# Nanobody variants against a bacterial thioredoxin-like fold protein

The target is a bacterial thioredoxin-like fold domain-containing protein.

Target sequence: MIIKVVGTGCARCAEAENIVTTAVRETGGTATVEKVTDLKEMMLLGIMSTPAVVIDGRVMCAGRVPSGREAREWVAGGAAP

Starting nanobody, numbered sequentially along the chain: DVQLVESGGGLVQPGGSLRLSCAASGFVSDDYVIGWFRQAPGKEREFIGAIEWSSGSTYYAVSEKGRFTISRDNSKNTLYLQMNSLRPEDTAVYYCAAVELIIRGGLPEPAFYWGQGTLVTVSS

All structures and binding changes described here are computed predictions rather than measurements.

## CDR3 and neighboring positions

The first design carries V99F in CDR3, where valine rests against target L39. The mutant should bind less tightly than the parent, meaning the best design so far, here the starting nanobody. F99 reaches target M42, M43 and I47 as well as L39, so the contacts alone do not explain the loss; the rigid ring may fit awkwardly.

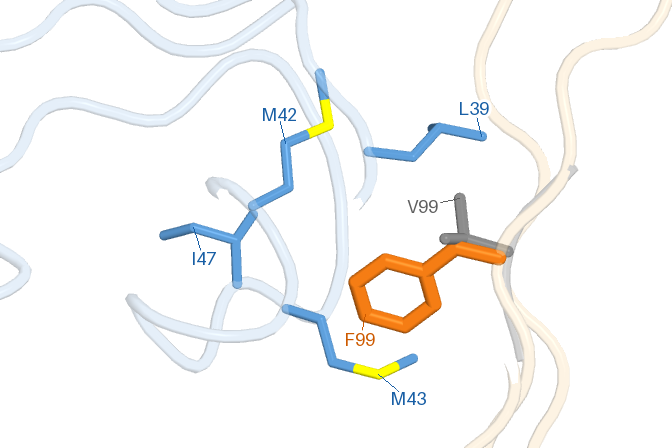
V99F is shown with the old side chain gray, the new one orange and target L39, M42, M43 and I47 blue. Throughout, dashed lines are the polar contacts of just the one model drawn; the description keeps to bonds found in a majority of the models.

Y59D/E109Y/F112K replaces residues that contact target K40 and L44 (Y59), C10 (E109), and M48, S49 and T50 (F112). The model estimates greatly diminished binding. It cannot place the nanobody reliably, possibly because two aromatic contact residues become charged.

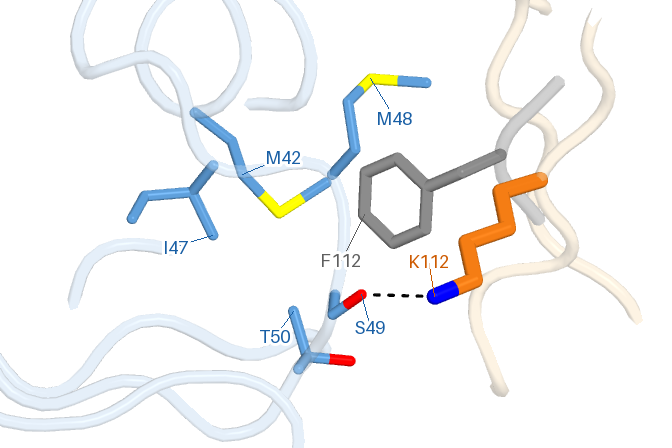
F112K is shown with target M48, S49 and T50.

E109Q neutralizes the CDR3 glutamate lying against target C10. This substitution is predicted to strengthen the interaction and is carried forward. Q109 contacts target G9 and hydrogen-bonds to its backbone, while binder A97 gains contact with target M48. An amide, which can both donate and accept hydrogen bonds, probably suits this loop better than a carboxylate.

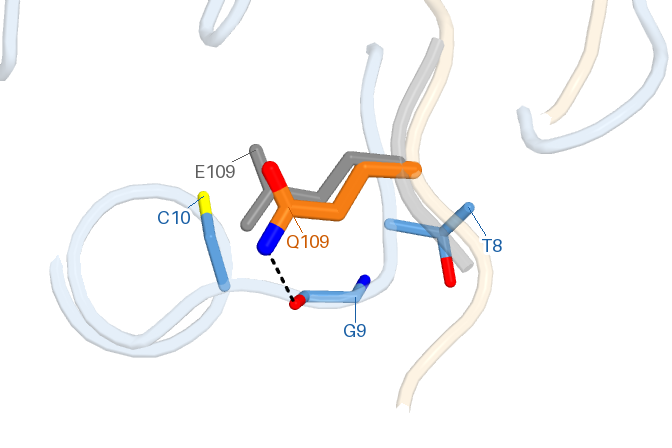
E109Q appears beside target T8, G9 and C10.

G35Y adds a ring in CDR1, where glycine only grazes target M43. In the prediction, this seems to hurt binding severely. No dependable bound arrangement emerges, suggesting that there is no room for tyrosine against the target helix.

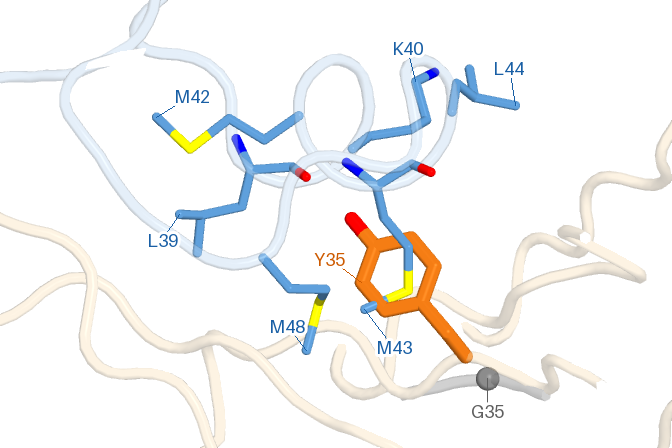
G35Y is overlaid on the parent's pose near target L39, M42, M43 and M48.

A97S/L107G/P108V alters CDR3, where A97 contacts target M48, L107 contacts target G9, and P108 brushes target T8 and G9. With these substitutions, the modelled complex weakens. S97 only skims target M43, G107 skims G9, and V108 remains peripheral. Lost nonpolar packing or a looser loop could be responsible.

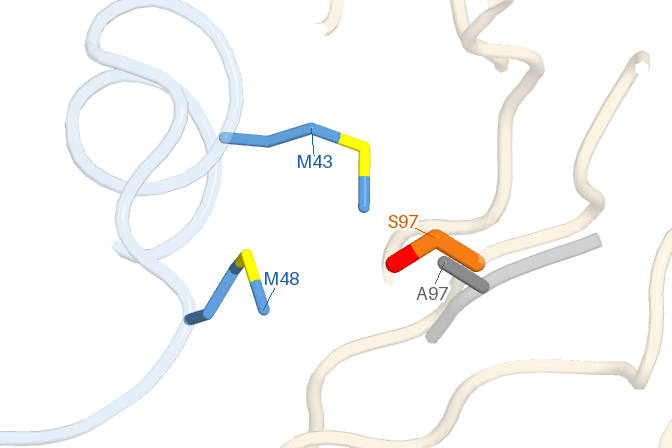
A97S is shown with target M43 and M48.

F112Q replaces the CDR3 ring lying across target M48, S49 and T50. The mutant should bind far less tightly than the parent. The model finds no convincing complex, which suggests that a flexible polar amide cannot replace the broad nonpolar face of phenylalanine.

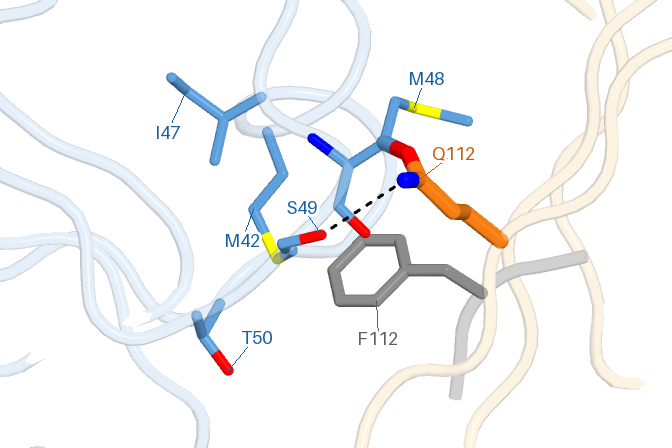
F112Q appears with target M48, S49 and T50.

In Y59Q/L101I/Y113I, the original Y59 contacts target K40 and L44, L101 contacts target L39, and Y113 grazes target M48. The model estimates a large drop in binding. Placement of the nanobody becomes uncertain; poorer packing along the helix is plausible, but no substitution can be singled out.

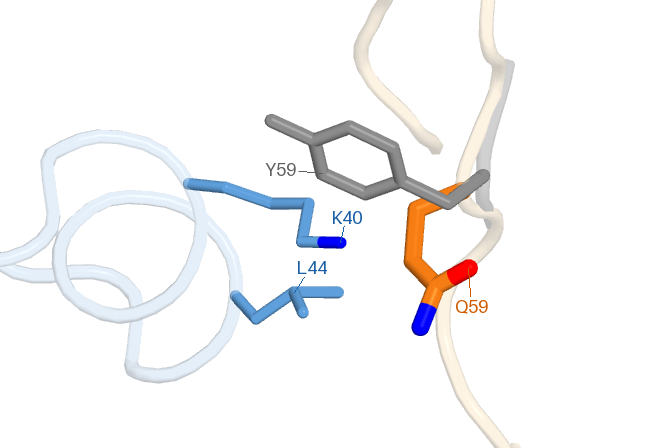
Y59Q is overlaid on the parent's pose beside target K40 and L44.

## CDR1 and CDR3 at the target helix and loops

D31E/I34M/V99I changes two CDR1 residues that brush target L39 and M43, respectively, and the CDR3 valine against L39. The combination is predicted to strengthen the interaction and becomes the parent. E31 and M34 remain marginal, whereas I99 contacts target L39, M42, M43 and M48. Its extra methyl group may fill this hydrophobic patch well, although the three effects are not separated.

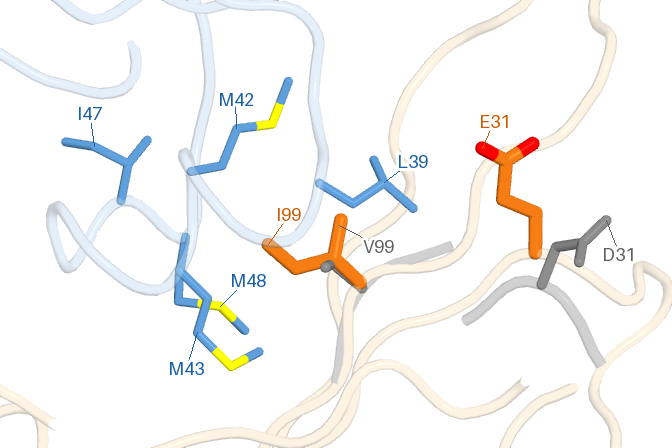
V99I and D31E are shown with target L39, M42, M43 and M48.

Q109E restores glutamate where glutamine hydrogen-bonds to the backbone of target G9. By computation, it seems to hurt binding. E109 loses that bond and only grazes target T8 and G9, and binder L107 loses its packing against G9, supporting a preference for the neutral amide.

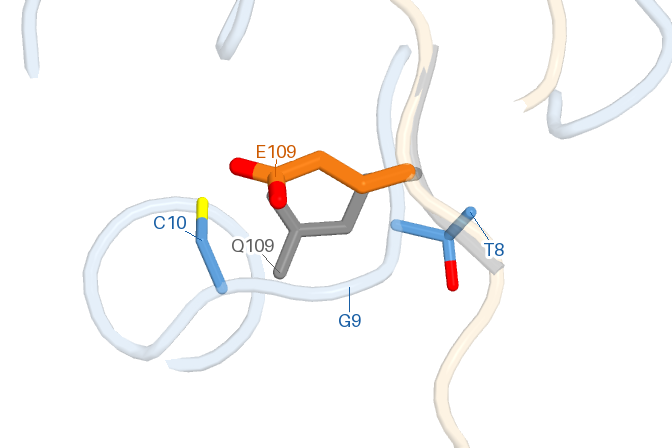
Q109E appears beside target T8, G9 and C10.

Y32V shrinks a CDR1 residue that scarcely reaches target L39. The complex is expected to hold about as well as before, and the parent is retained. V32 makes no consistent target contact, so the ring probably contributes little.

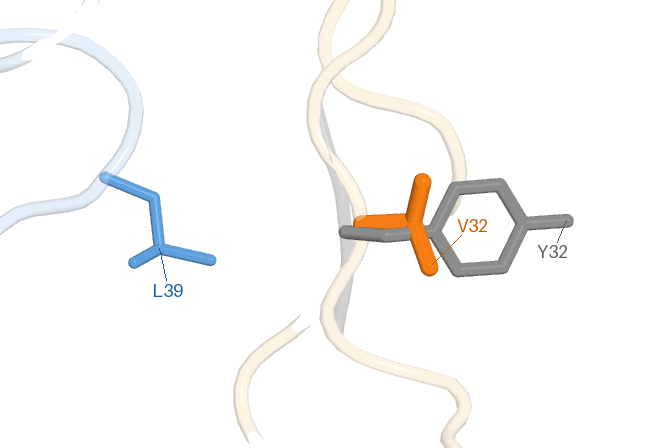
Y32V is shown with target L39.

G35A adds a methyl group to the glycine that skims target M43. The mutant should bind far less tightly than the parent. A35 now presses against M43, but binder F112 loses a contact it makes with target M42 in the parent. Together with G35Y, this suggests that even a small side chain disturbs the seating of the helix.

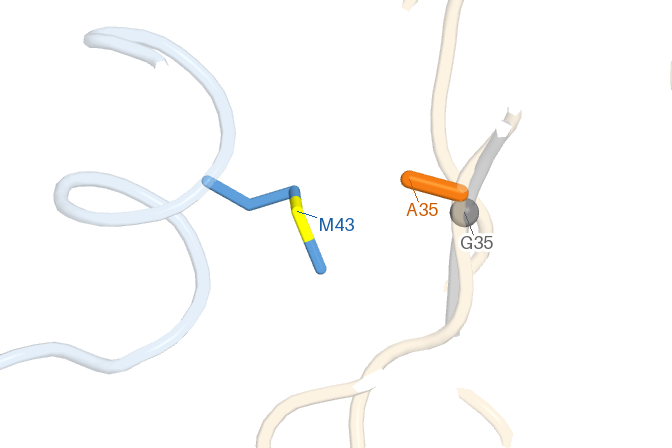
G35A appears beside target M43.

V33Y enlarges the CDR1 valine that meets target L39, K40 and M43. The model estimates sharply diminished binding. Y33 keeps the L39 and K40 contacts but loses M43, probably because the long ring cannot nestle against the helix as compact valine does.

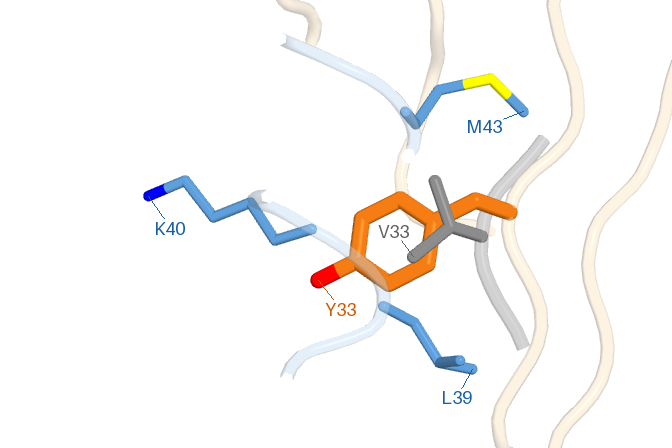
V33Y is shown with target L39, K40 and M43.

M34I/Q109E/F112H changes the methionine grazing target M43, the glutamine bonded to target G9, and the phenylalanine against target M42, M48, S49 and T50. Its predicted effect is a much weaker interaction. H112 hydrogen-bonds to the backbone of target M48 but loses M42 and T50. In the binder, E109 lacks its hydrogen bond, I34 stays marginal, and V33 separates from target K40. The new bond apparently cannot offset these losses.

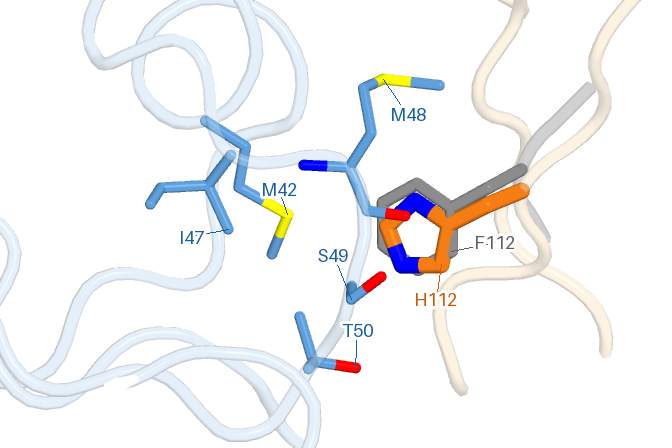
F112H appears with target M42, M48, S49 and T50.

## CDR2 and the surrounding interface

T58P changes a CDR2 residue with no consistent target contact. In the model, it seems to help binding, and it is carried forward. P58 also stays off the target, but neighboring Y59 gains a hydrogen bond to the backbone of target K40, while binder F112 loses target M42. Proline may act indirectly, restricting the backbone so that Y59 is better placed.

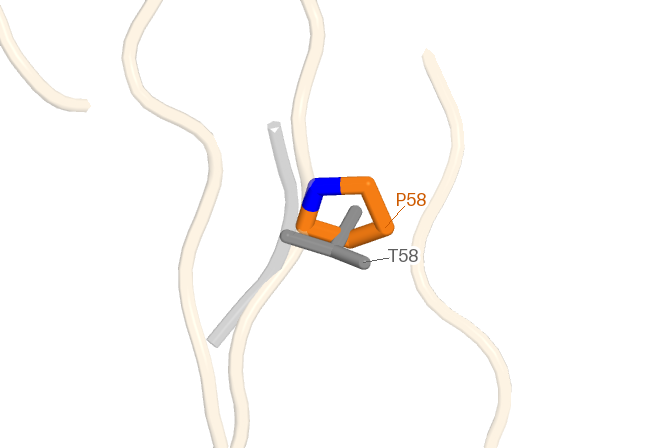
T58P is shown with no target residue near enough to draw.

A50Y enlarges the CDR2 alanine resting on target M43. Owing to this substitution, the modelled complex weakens greatly. Y50 contacts target K40, M43 and L44, and binder F112 regains target M42, but binder Y59 loses its hydrogen bond and its packing against K40 and L44. The new ring appears to displace Y59.

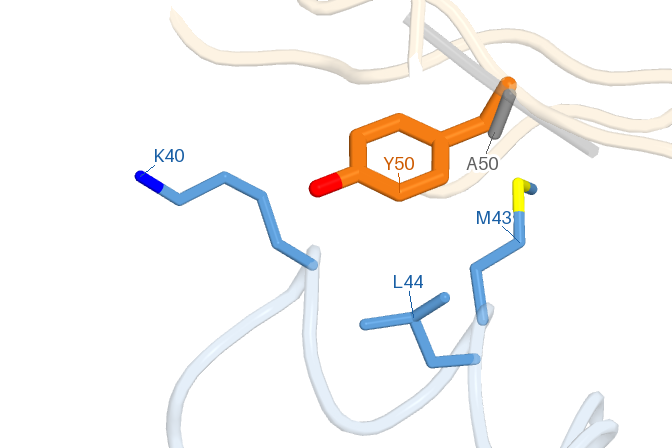
A50Y appears beside target K40, M43 and L44.

M34L exchanges the CDR1 methionine that brushes target M43. The mutant should bind about as well as the parent, which is retained. L34 is equally marginal, and binder A50 loses contact with M43 at no evident cost. The two similarly sized nonpolar residues seem interchangeable here.

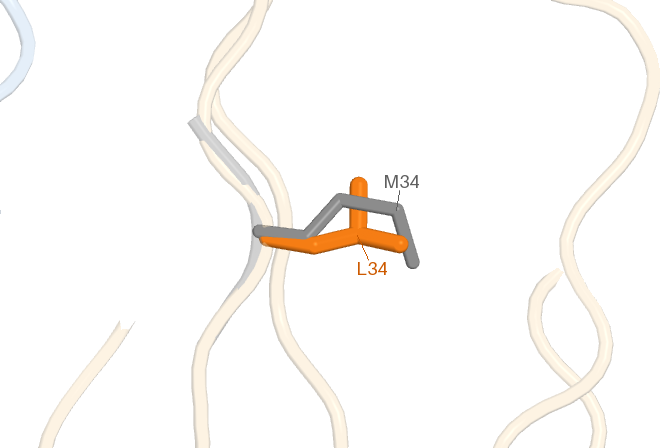
M34L is shown with no target residue within drawing range.

F112D puts an acid in place of the ring against target M48, S49 and T50. The model estimates a large loss of binding. It yields no reliable complex, probably because aspartate offers little packing surface and its charge is costly to bury beside methionine.

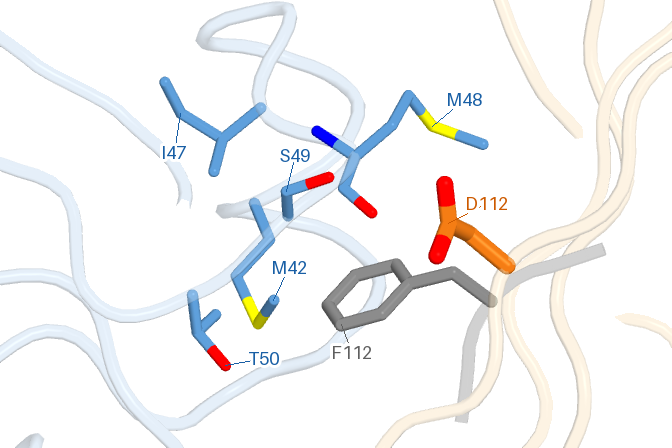
F112D appears with target M48, S49 and T50.

Y32V/P110A/F112A trims the tyrosine grazing target L39, the proline against target M42, and the phenylalanine across target M48, S49 and T50. The combination is predicted to weaken the interaction greatly. A112 retains only M48, A110 makes glancing contacts, and V32 has no steady ones. Binder F37 and A97 lose target M48, and binder L107 loses target G9. This widespread loss of packing probably outweighs a new hydrogen bond from the binder's P108 backbone to target T8.

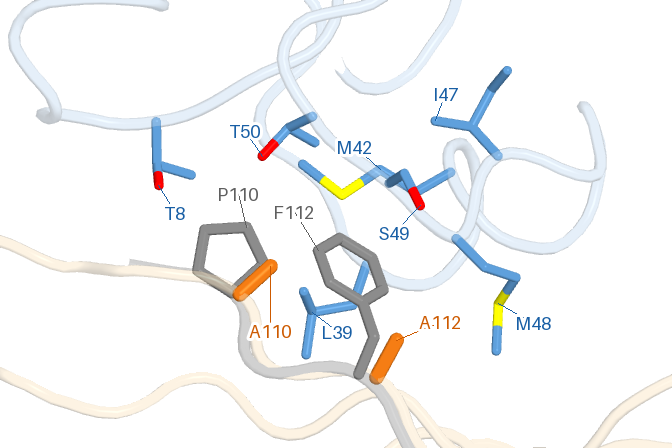
F112A and P110A are shown with target T8, M42, M48, S49 and T50.

E52D/P58T/Q109E shortens the CDR2 glutamate against target K40 and reverts both the noncontacting proline and the glutamine bonded to target G9. In the prediction, this seems to hurt binding severely. D52 and T58 make no consistent target contact, E109 touches G9 without a hydrogen bond, and binder Y59 loses its bond to K40. The lost bonds agree with the single substitutions at 58 and 109, but the contribution of E52D is unresolved.

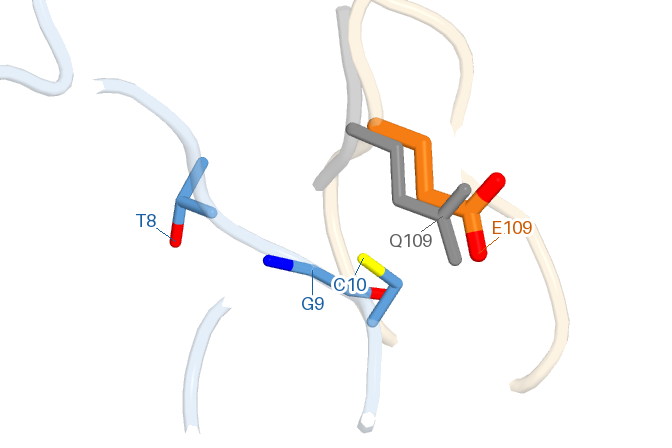
Q109E is shown near target T8, G9 and C10.

## The whole interface

The best design overall carries D31E/I34M/T58P/V99I/E109Q. It is predicted to bind far better than the starting nanobody, with a confidently modelled interface.

Final sequence: DVQLVESGGGLVQPGGSLRLSCAASGFVSDEYVMGWFRQAPGKEREFIGAIEWSSGSPYYAVSEKGRFTISRDNSKNTLYLQMNSLRPEDTAVYYCAAIELIIRGGLPQPAFYWGQGTLVTVSS

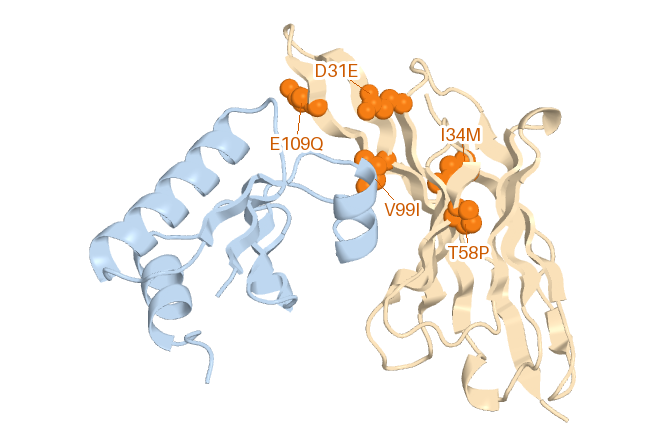
The final complex shows the target in pale blue, the binder in pale orange and the substituted side chains as orange spheres.

The predictions favor a closely fitted nonpolar surface over target L39, M42, M43, L44 and M48. Binder F112 appears central, as every design replacing it fares far worse, including the single polar and acidic substitutions. Framework F37, F47 and W114 add aromatic contacts, though none is varied. Facing the helix, the favored binder residues are compact V33, small A50, glycine at 35 and an aliphatic residue at 99, isoleucine in the best design.

Around this core, the predictions favor two hydrogen bonds to the target backbone: from neutral Q109 to target G9, and from Y59, apparently aided by P58, to target K40. Binder positions 32 and 34 tolerate the single substitutions tried. The changes to avoid are an acid at 109, loss of phenylalanine at 112, a side chain at 35, and aromatic rings at 33, 50 or 99, even where they add contacts.